A helical minibinder against a thioredoxin-dependent peroxiredoxin

The binder covered a largely hydrophobic surface on a thioredoxin-dependent peroxiredoxin from Gammaproteobacteria, where leucine and phenylalanine side chains on strands flanked a glycine-proline loop. Neighbouring loops brought lysine, arginine and aspartate to its rim. Two helices of the 75-residue minibinder lay against this surface. All structures and changes in binding were computed, not measured.

Target sequence: MRFIFTLMLSLSSLSLFADEWVGALAPNFSLKDQTGKIHQLQDYQGQWLVVYFYPKDKTPGCTTEAKNFRDSLAEFSKLHTKIVGVSIDSVESHKEFSQMHDLNFPILADDEKKMSTNYKTLMSLGPLSFSKRESFVIDPMGNIVKHYPDVNAESHFQQILNDLPALQKL

Starting binder sequence: DEEEIQRLLRRLRVLLAQRKKLKRYFDREAAGKGKREVKAIRRRFAPGFNFLDEKISYVESRLIPMLEKRWREQQ

The predicted pose of the binder on its target:
Amino acid sequence: MRFIFTLMLSLSSLSLFADEWVGALAPNFSLKDQTGKIHQLQDYQGQWLVVYFYPKDKTPGCTTEAKNFRDSLAEFSKLHTKIVGVSIDSVESHKEFSQMHDLNFPILADDEKKMSTNYKTLMSLGPLSFSKRESFVIDPMGNIVKHYPDVNAESHFQQILNDLPALQKL
Amino acid sequence: DEEEIQRLLRRLRVLLAQRKKLKRYFDREAAGKGKREVKAIRRRFAPGFNFLDEKISYVESRLIPMLEKRWREQQ
């Protein structure tokens, strides 16, 4: 009897560490970008979508990540993939950030923290809240097919570009 | 550096309270005003918001890497 209980507990422990996102429908969103245009998940049906969450506009790591995606937009386009950035900063902050660095892909203002909460990227400690640096690849049907839970701001764009061809053969 | 994290959180709390107070003063002055008047009021309040937002941004920019490191170490 003891050996059966031990085995059952071991199997349960292994399942707790599986990435729960892969195969799930992406949570809906409806947020303004830096121009005030509203973006919803359904607007991306039929297209591949990268949603990357980042902590805060104008910080060094977030600036590096955004510029790398900006400079790689043609490569993502060749793979039929749209890029969307998300942080809890305001539309006005995103406008300044995008103008400062010539960012010409949408960055969504999650200032009510709803998208970051639903994607489980929100970190809060006392008066501080921010989205952790995590990314999701969403297929043309709205399914999450890849989750990046802890990214390197300098290399993340290349990590996704390397992964996309295999993900797209599903 | 937990001591520095707590010091910065206390400062952030004070700055956010000051900004919330400034926002209330702006809303009160702008209430019932036309678009041109609100634009003029916004211009008059802008230096106060800019000052607070720069201080808030600096404190958050210090805190975020510290908390990301702590989160990473807990995995």
């Amino acid at each position: 009897m003891r050996f059966i209980f031990t085995l059952m507990l071991s199997l349960s422990s292994l399942s707790l560490f599986a990435d729960e996102w892969v195969g799930a429908l992406a949570p809906n969103f409806s947020l303004k970008d830096q121009t005030g245009k509203i973006h919803q998940l359904q607007d991306y049906q039929g297209q591949w979508l990268v949603v990357y969450f980042y902590p805060k506009d104008k910080t060094p790591g977030c600036t590096t990540e955004a510029k790398n995606f900006r400079d790689s937009l043609a490569e993502f386009s060749k793979l039929h993939t749209k890029i969307v950035g998300v942080s809890i900063d305001s539309v006005e902050s995103h406008k300044e950030f995008s103008q400062m660095h010539d960012l010409n892909f949408p960055i969504l203002a999650d200032d009510e923290k709803k998208m970051s909460t639903n994607y489980k990227t929100l970190m809060s400690l006392g008066p501080l809240s921010f989205s952790k640096r995590e990314s999701f690849v969403i297929d043309p049907m709205g399914n999450i097919v890849k989750h990046y839970p802890d990214v390197n701001a300098e290399s993340h764009f290349q990590q996704i570009l390397n992964d996309l061809p295999a993900l797209q053969k599903l | 550096d937990e001591e520095e994290i707590q010091r910065l959180l206390r400062r952030l709390r004070v700055l956010l309270a000051q900004r919330k107070k400034l926002k209330r003063y702006f809303d009160r002055e702008a209430a019932g005003k036309g678009k041109r008047e609100v634009k003029a009021i916004r211009r008059r309040f802008a230096p106060g918001f800019n000052f607070l937002d720069e201080k808030i941004s600096y404190v958050e920019s210090r805190l975020i890497p510290m908390l990301e490191k702590r989160w990473r170490e807990q995995q």

Each variant was built on the best design so far. The first carried Leu16Tyr, at a position in the binder's first helix where leucine rested against target Pro127. Next to the starting design, it was predicted to bind worse. Tyrosine still touched Pro127 but gained no partner, and binder Leu67 lost contact with target Leu128. The larger ring may have fitted the loop less comfortably.

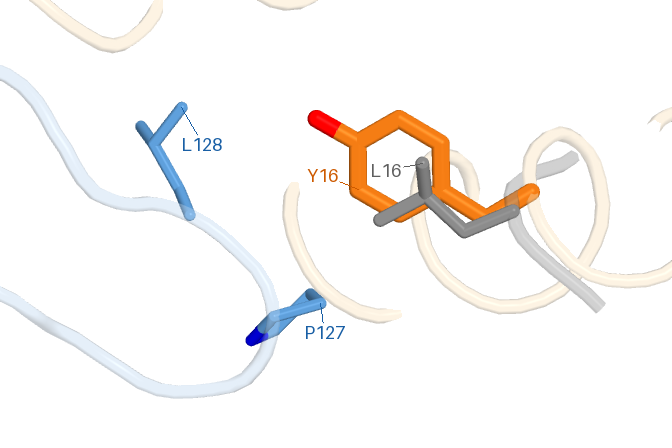
Leu16Tyr beside target Pro127 and Leu128, with the old side chain in gray, the new one in orange and target residues in blue. In every panel, a dashed line is a polar contact in that particular model; the text follows the consensus of the predictions, so the two can differ.

Leu9Ile and Glu60Asp came together. Leu9, in the first helix, had touched target Leu125 and Pro127, while Glu60, in the second, had lain against target Leu128 and formed a salt bridge with Lys56. Once both were introduced, the predicted interaction weakened greatly, and the binder could not be placed reliably. Isoleucine's different branching or aspartate's shorter reach could have been responsible.

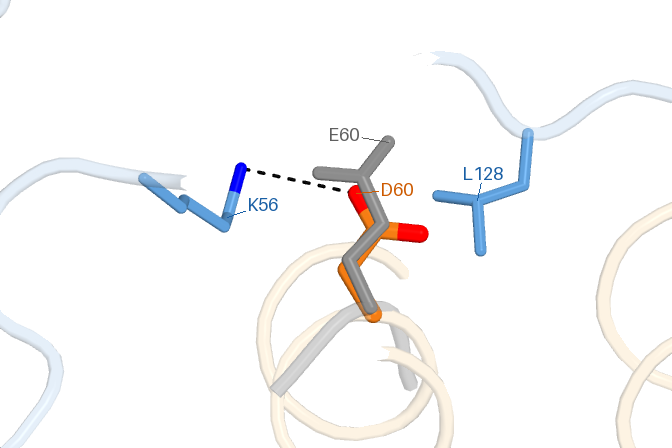
Glu60Asp with target Lys56 and Leu128.

Arg72Gln replaced an arginine near the end of the second helix that had paired with target Asp150. Of the starting design and this variant, neither was clearly the better predicted binder. Glutamine made no lasting target contact, and binder Leu67, Glu68 and Trp71 lost some packing, so the salt bridge appeared dispensable in this setting. Arginine was retained.

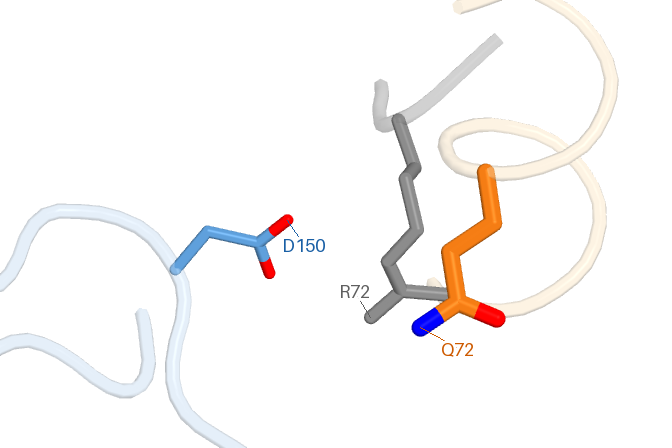
Arg72Gln with target Asp150.

Leu9Lys and Glu68His changed the leucine against target Leu125 and Pro127 and a second-helix glutamate against target Phe130. The pair was predicted to weaken binding severely, and no dependable arrangement of the complex emerged. A charge on the hydrophobic patch was a plausible cause, although histidine's share could not be separated.

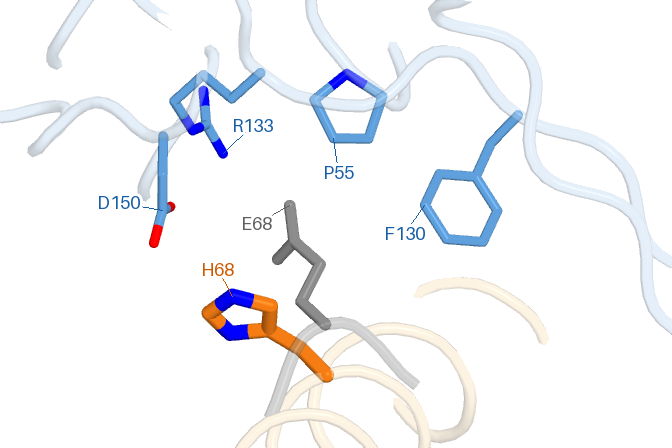
Glu68His, laid onto the earlier design's pose, with target Pro55, Phe130, Arg133 and Asp150.

Glu68Trp alone replaced the glutamate that touched target Phe130. With tryptophan in the binder, predicted affinity fell sharply. The binding mode was too uncertain to yield contacts, but the bulky ring may have been hard to accommodate at this partly charged edge.

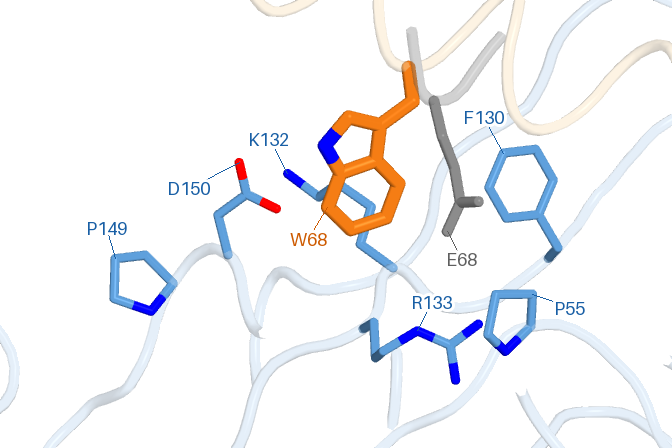
Glu68Trp among target Pro55, Phe130, Lys132, Arg133, Pro149 and Asp150.

Arg24Ala shortened a first-helix side chain that had no persistent contact with the target. Modelled in the complex, the variant seemed no different as a binder. Alanine made no contact either, consistent with a position outside the interface, and the replacement was not kept.

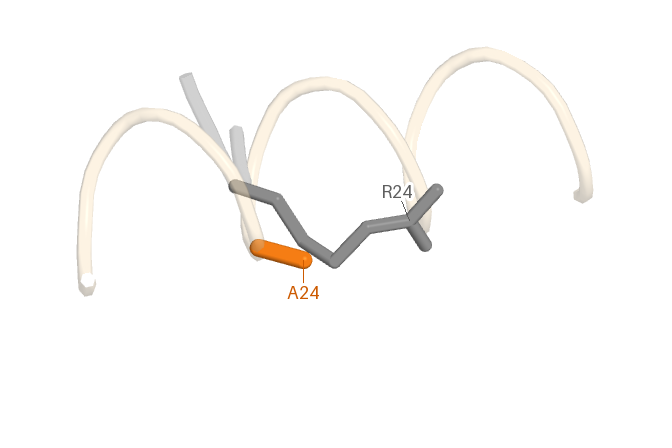
Arg24Ala, with no target residue near enough to be drawn.

Leu16Lys and Ser57Asp altered both helices. Leu16 had rested on target Pro127, and Ser57 had only grazed target Lys56. Compared with the starting design, this variant was predicted to bind better, and both replacements were carried forward. Lys16 kept the contact with Pro127 and added a hydrogen bond to its backbone, while Asp57 settled against Lys56 in a salt bridge. Lysine can pack with its carbon chain and donate a hydrogen bond from its tip, and aspartate complements a positive charge. Either or both could have produced the gain.

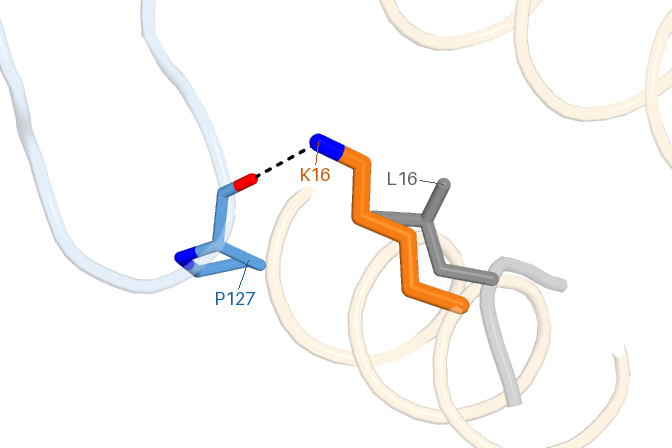
Leu16Lys with target Pro127.

Arg24Ala was then made in this new background, where the arginine again had no steady partner on the target. After its introduction, the computed interaction remained about the same. Alanine also stayed clear of the target, suggesting once more that this side chain mattered little, and Arg24 remained.

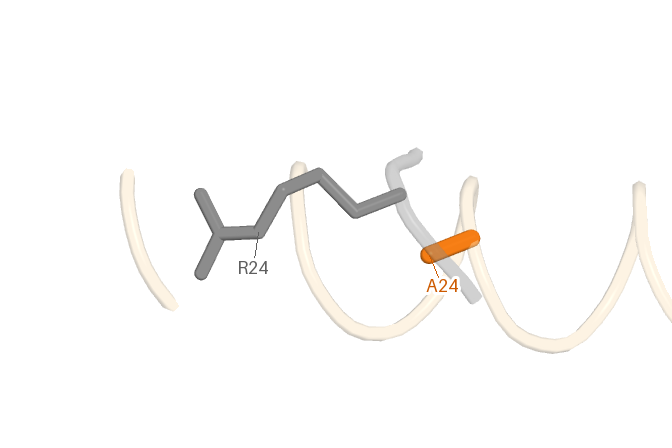
Arg24Ala in close-up, without any target residue in drawing range.

Asp53Lys reversed the charge of a second-helix residue that had no stable target contact. Between this variant and the best design so far, the prediction favoured neither. The new lysine sat near target Lys58, but any repulsion between the like charges was apparently small, perhaps screened by water. The replacement was not adopted.

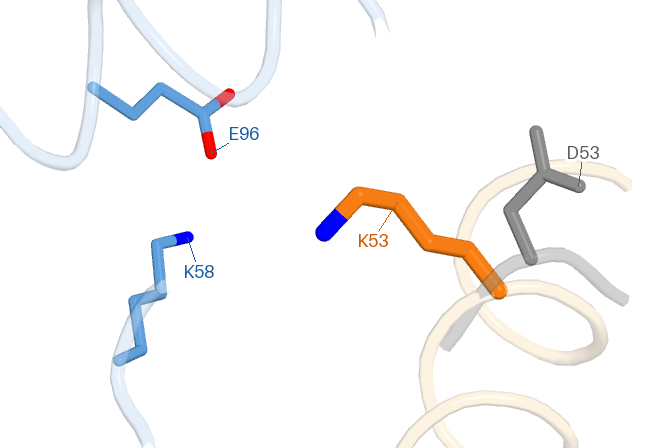
Asp53Lys with target Lys58 and Glu96.

Val14Pro was combined with Trp71Met. Val14, in the first helix, had made no regular target contact, whereas Trp71, in the second, lay against target Met123 and Asp150. The combination was predicted to weaken binding greatly, leaving no trustworthy placement of the binder. Proline could have disrupted the helix, and methionine offered less packing surface than tryptophan, but neither was tested alone.

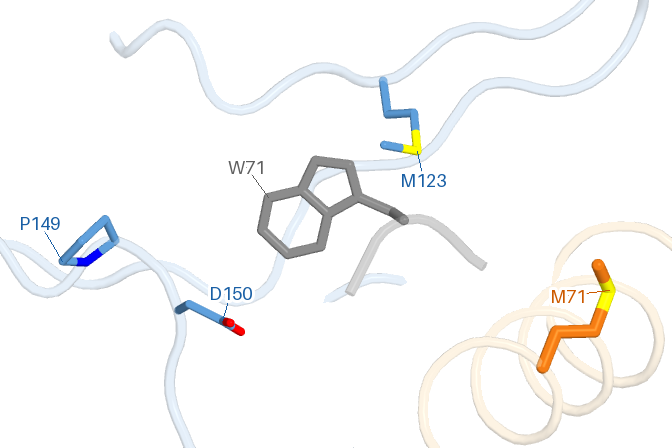
Trp71Met, superimposed on the earlier design's pose, with target Met123, Pro149 and Asp150.

Asp57Asn and Glu68Lys removed two acidic side chains, the first paired with target Lys56 and the second touching target Phe130. With these in place, expected affinity dropped steeply, and the complex could not be modelled with confidence. Asparagine cannot form a salt bridge, and lysine would have brought positive charge near target Arg133, so both may have worsened the charge match.

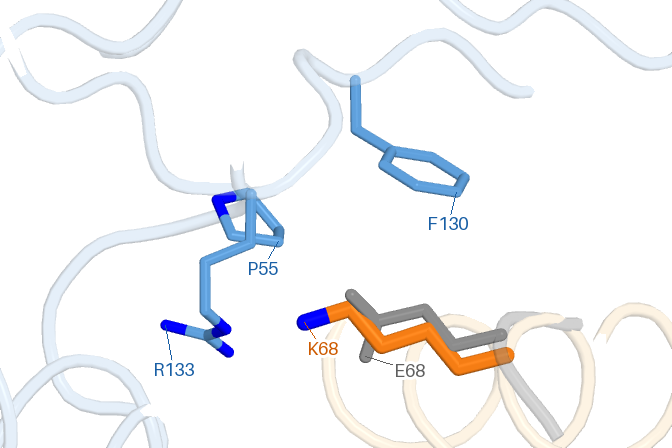
Glu68Lys, overlaid on the earlier design's pose, with target Pro55, Phe130 and Arg133.

Glu68Trp returned in the design containing Lys16 and Asp57, where the glutamate still touched target Phe130. In the modelled complex, this variant appeared to be a weaker binder than the best design so far. Tryptophan contacted target Phe130, Lys132 and Arg133, so touching more of the target did not ensure improvement. An acidic side chain probably suited those basic neighbours better.

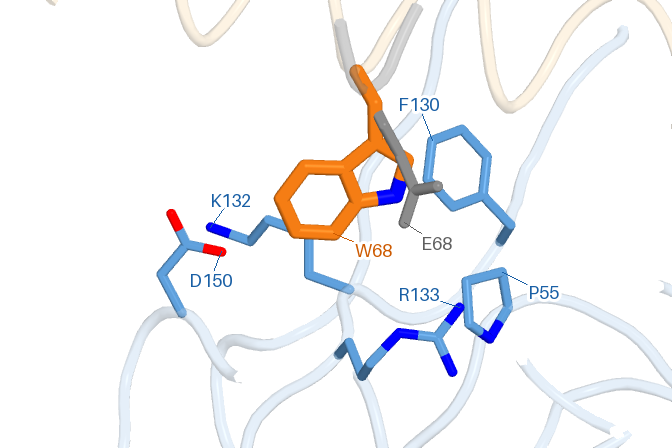
Glu68Trp with target Pro55, Phe130, Lys132, Arg133 and Asp150.

Glu60Val replaced the glutamate that lay against target Lys56 and Leu128 and paired with the lysine's charge. Next to the best design so far, the variant was predicted to bind worse. Valine still touched both residues, but the salt bridge was gone, as were the contacts of binder Leu67 with target Leu128 and binder Glu68 with target Phe130. Packing alone seemed insufficient here. The earlier aspartate variant suggested that reach might matter too, though it had also changed Leu9.

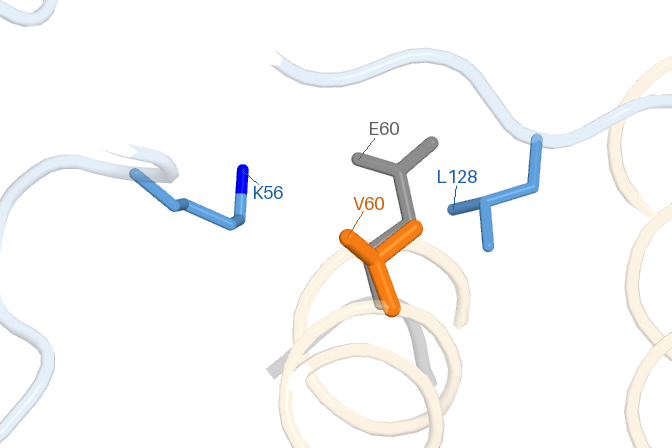
Glu60Val with target Lys56 and Leu128.

Leu12Glu changed a first-helix leucine that sat against target Pro127 and Leu128. Of the two designs, the best so far was by a wide margin the better predicted binder. Glutamate touched the same residues, while binder Leu67 and Glu68 again lost their contacts with target Leu128 and Phe130. The likely cost was drawing a charged group out of water onto a nonpolar surface with no compensating partner.

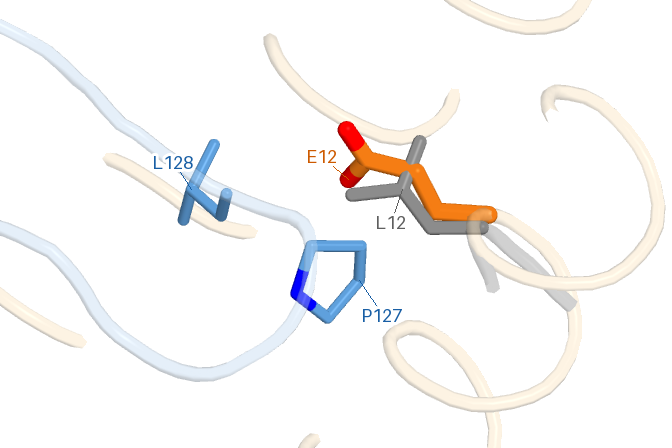
Leu12Glu with target Pro127 and Leu128.

Pro65Ala replaced a proline within the second helix that had no sustained target contact. It was predicted to strengthen binding and was carried forward. Alanine did not engage the target either, but binder Glu68 gained a salt bridge with target Arg133, and binder Arg72 a hydrogen bond to the backbone of target Val151. Proline lacks the backbone hydrogen that a regular helix needs, so its removal may have positioned these residues better. Binder Leu67 and Glu68 lost their packing on target Leu128 and Phe130 here too, making those losses a poor explanation for earlier declines.

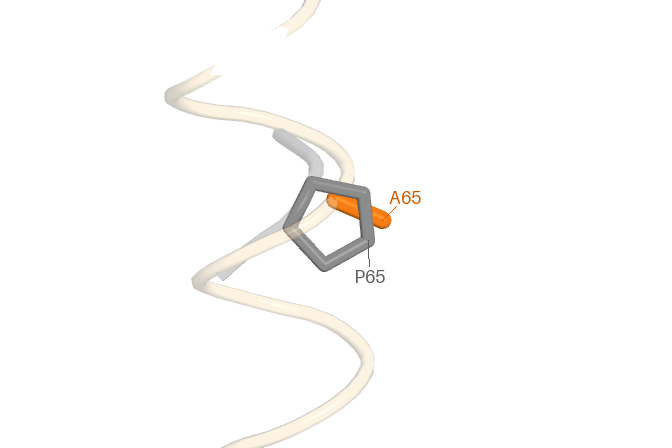
Pro65Ala, with no target residue close enough to be shown.

Leu12Phe and Asp57Gln replaced the leucine on target Pro127 and Leu128 and the aspartate paired with target Lys56. When both went into the binder, computed affinity fell a long way. Phenylalanine kept the leucine's partners, but glutamine had no stable contact. Binder Leu9 lost its packing on Pro127 and Lys16 its hydrogen bond, although Arg72 gained packing against target Asp150. The larger ring may have shifted the first helix on the loop, and the missing salt bridge may have added to the cost.

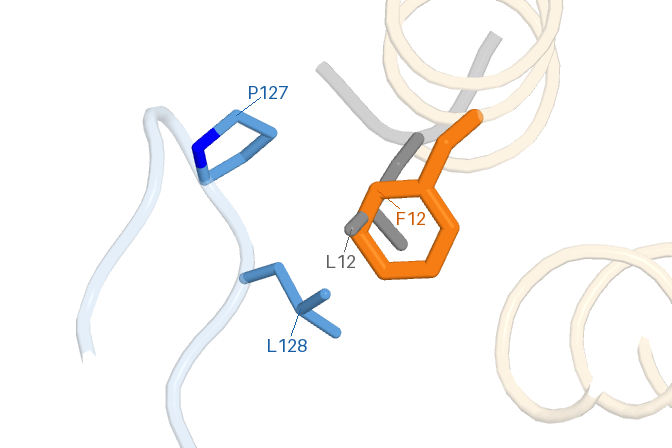
Leu12Phe with target Pro127 and Leu128.

Leu12Lys changed only that leucine against target Pro127 and Leu128. Modelled with the target, the variant seemed a far weaker binder and had no well-defined position. Together with the glutamate result, this suggested that the site tolerated neither sign of charge.

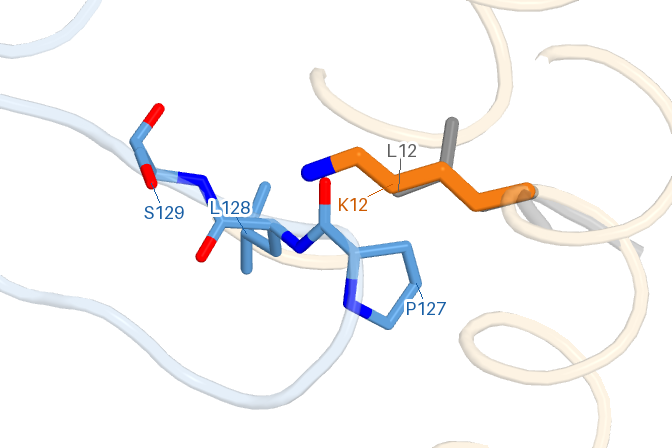
Leu12Lys, laid onto the earlier design's pose, with target Pro127, Leu128 and Ser129.

Ser61Gln lengthened a second-helix side chain that had just brushed target Lys56 and Thr59. Against the best design so far, it was predicted to bind worse. Glutamine packed against both residues, while binder Leu67 lost contact with target Phe130. The added bulk may have eased the helix away from the hydrophobic patch.

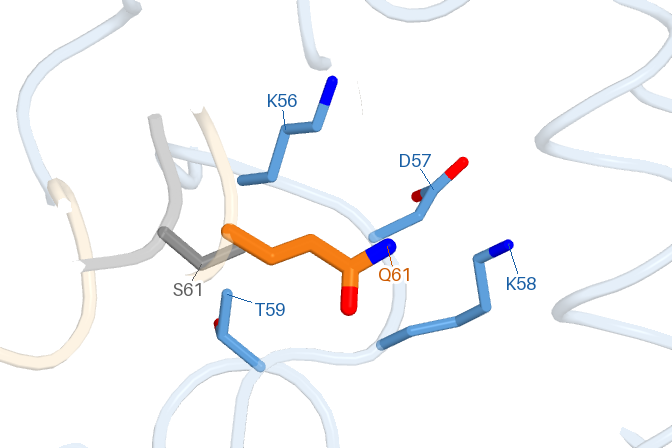
Ser61Gln with the target's Lys56, Asp57, Lys58 and Thr59.

The best design overall carried Leu16Lys, Ser57Asp and Pro65Ala. It was predicted to bind far better than the starting design, and its interface was modelled with confidence.

Final binder sequence: DEEEIQRLLRRLRVLKAQRKKLKRYFDREAAGKGKREVKAIRRRFAPGFNFLDEKIDYVESRLIAMLEKRWREQQ

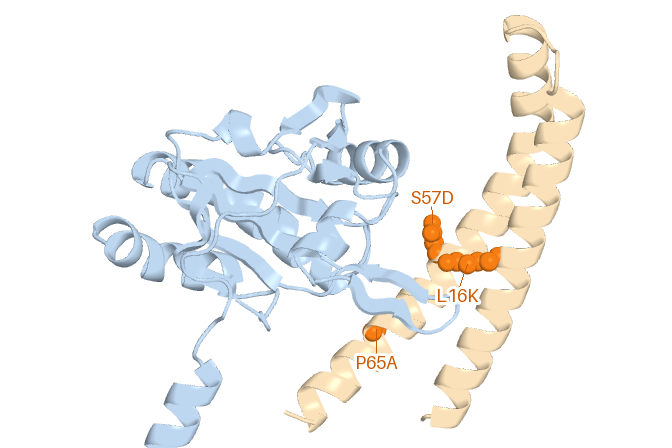
The whole final complex, with the target in pale blue, the binder in pale orange and side chains that differ from the start as orange spheres.

The predictions favoured an aliphatic centre on the binder. Leu9, Leu12, Leu63, Ile64 and Leu67 together covered target Pro55, Leu125, Pro127, Leu128 and Phe130, with binder Arg13 also against Pro127. The evidence was strongest for leucine at position 12. Leu9 was changed only in pairs, and the other positions were supported by contacts alone.

Around that centre, the favoured binder had glutamate at 60 facing target Lys56 and glutamate at 68 facing target Arg133. Lysine at 16, bonded to the backbone of target Pro127, and aspartate at 57, paired with Lys56, were favoured as a combination. Binder Arg72 reached target Asp150 and Val151, though it sat near the like charge of Arg133 and had been replaceable in the starting design. Alanine was preferred to proline at 65 without contacting the target. The predictions argued against charge at 12, large aromatic rings at 16 or 68, valine at 60 and glutamine at 61. Less certainly, because they came from paired replacements, they also discouraged charge at 9, phenylalanine at 12 and proline within the first helix.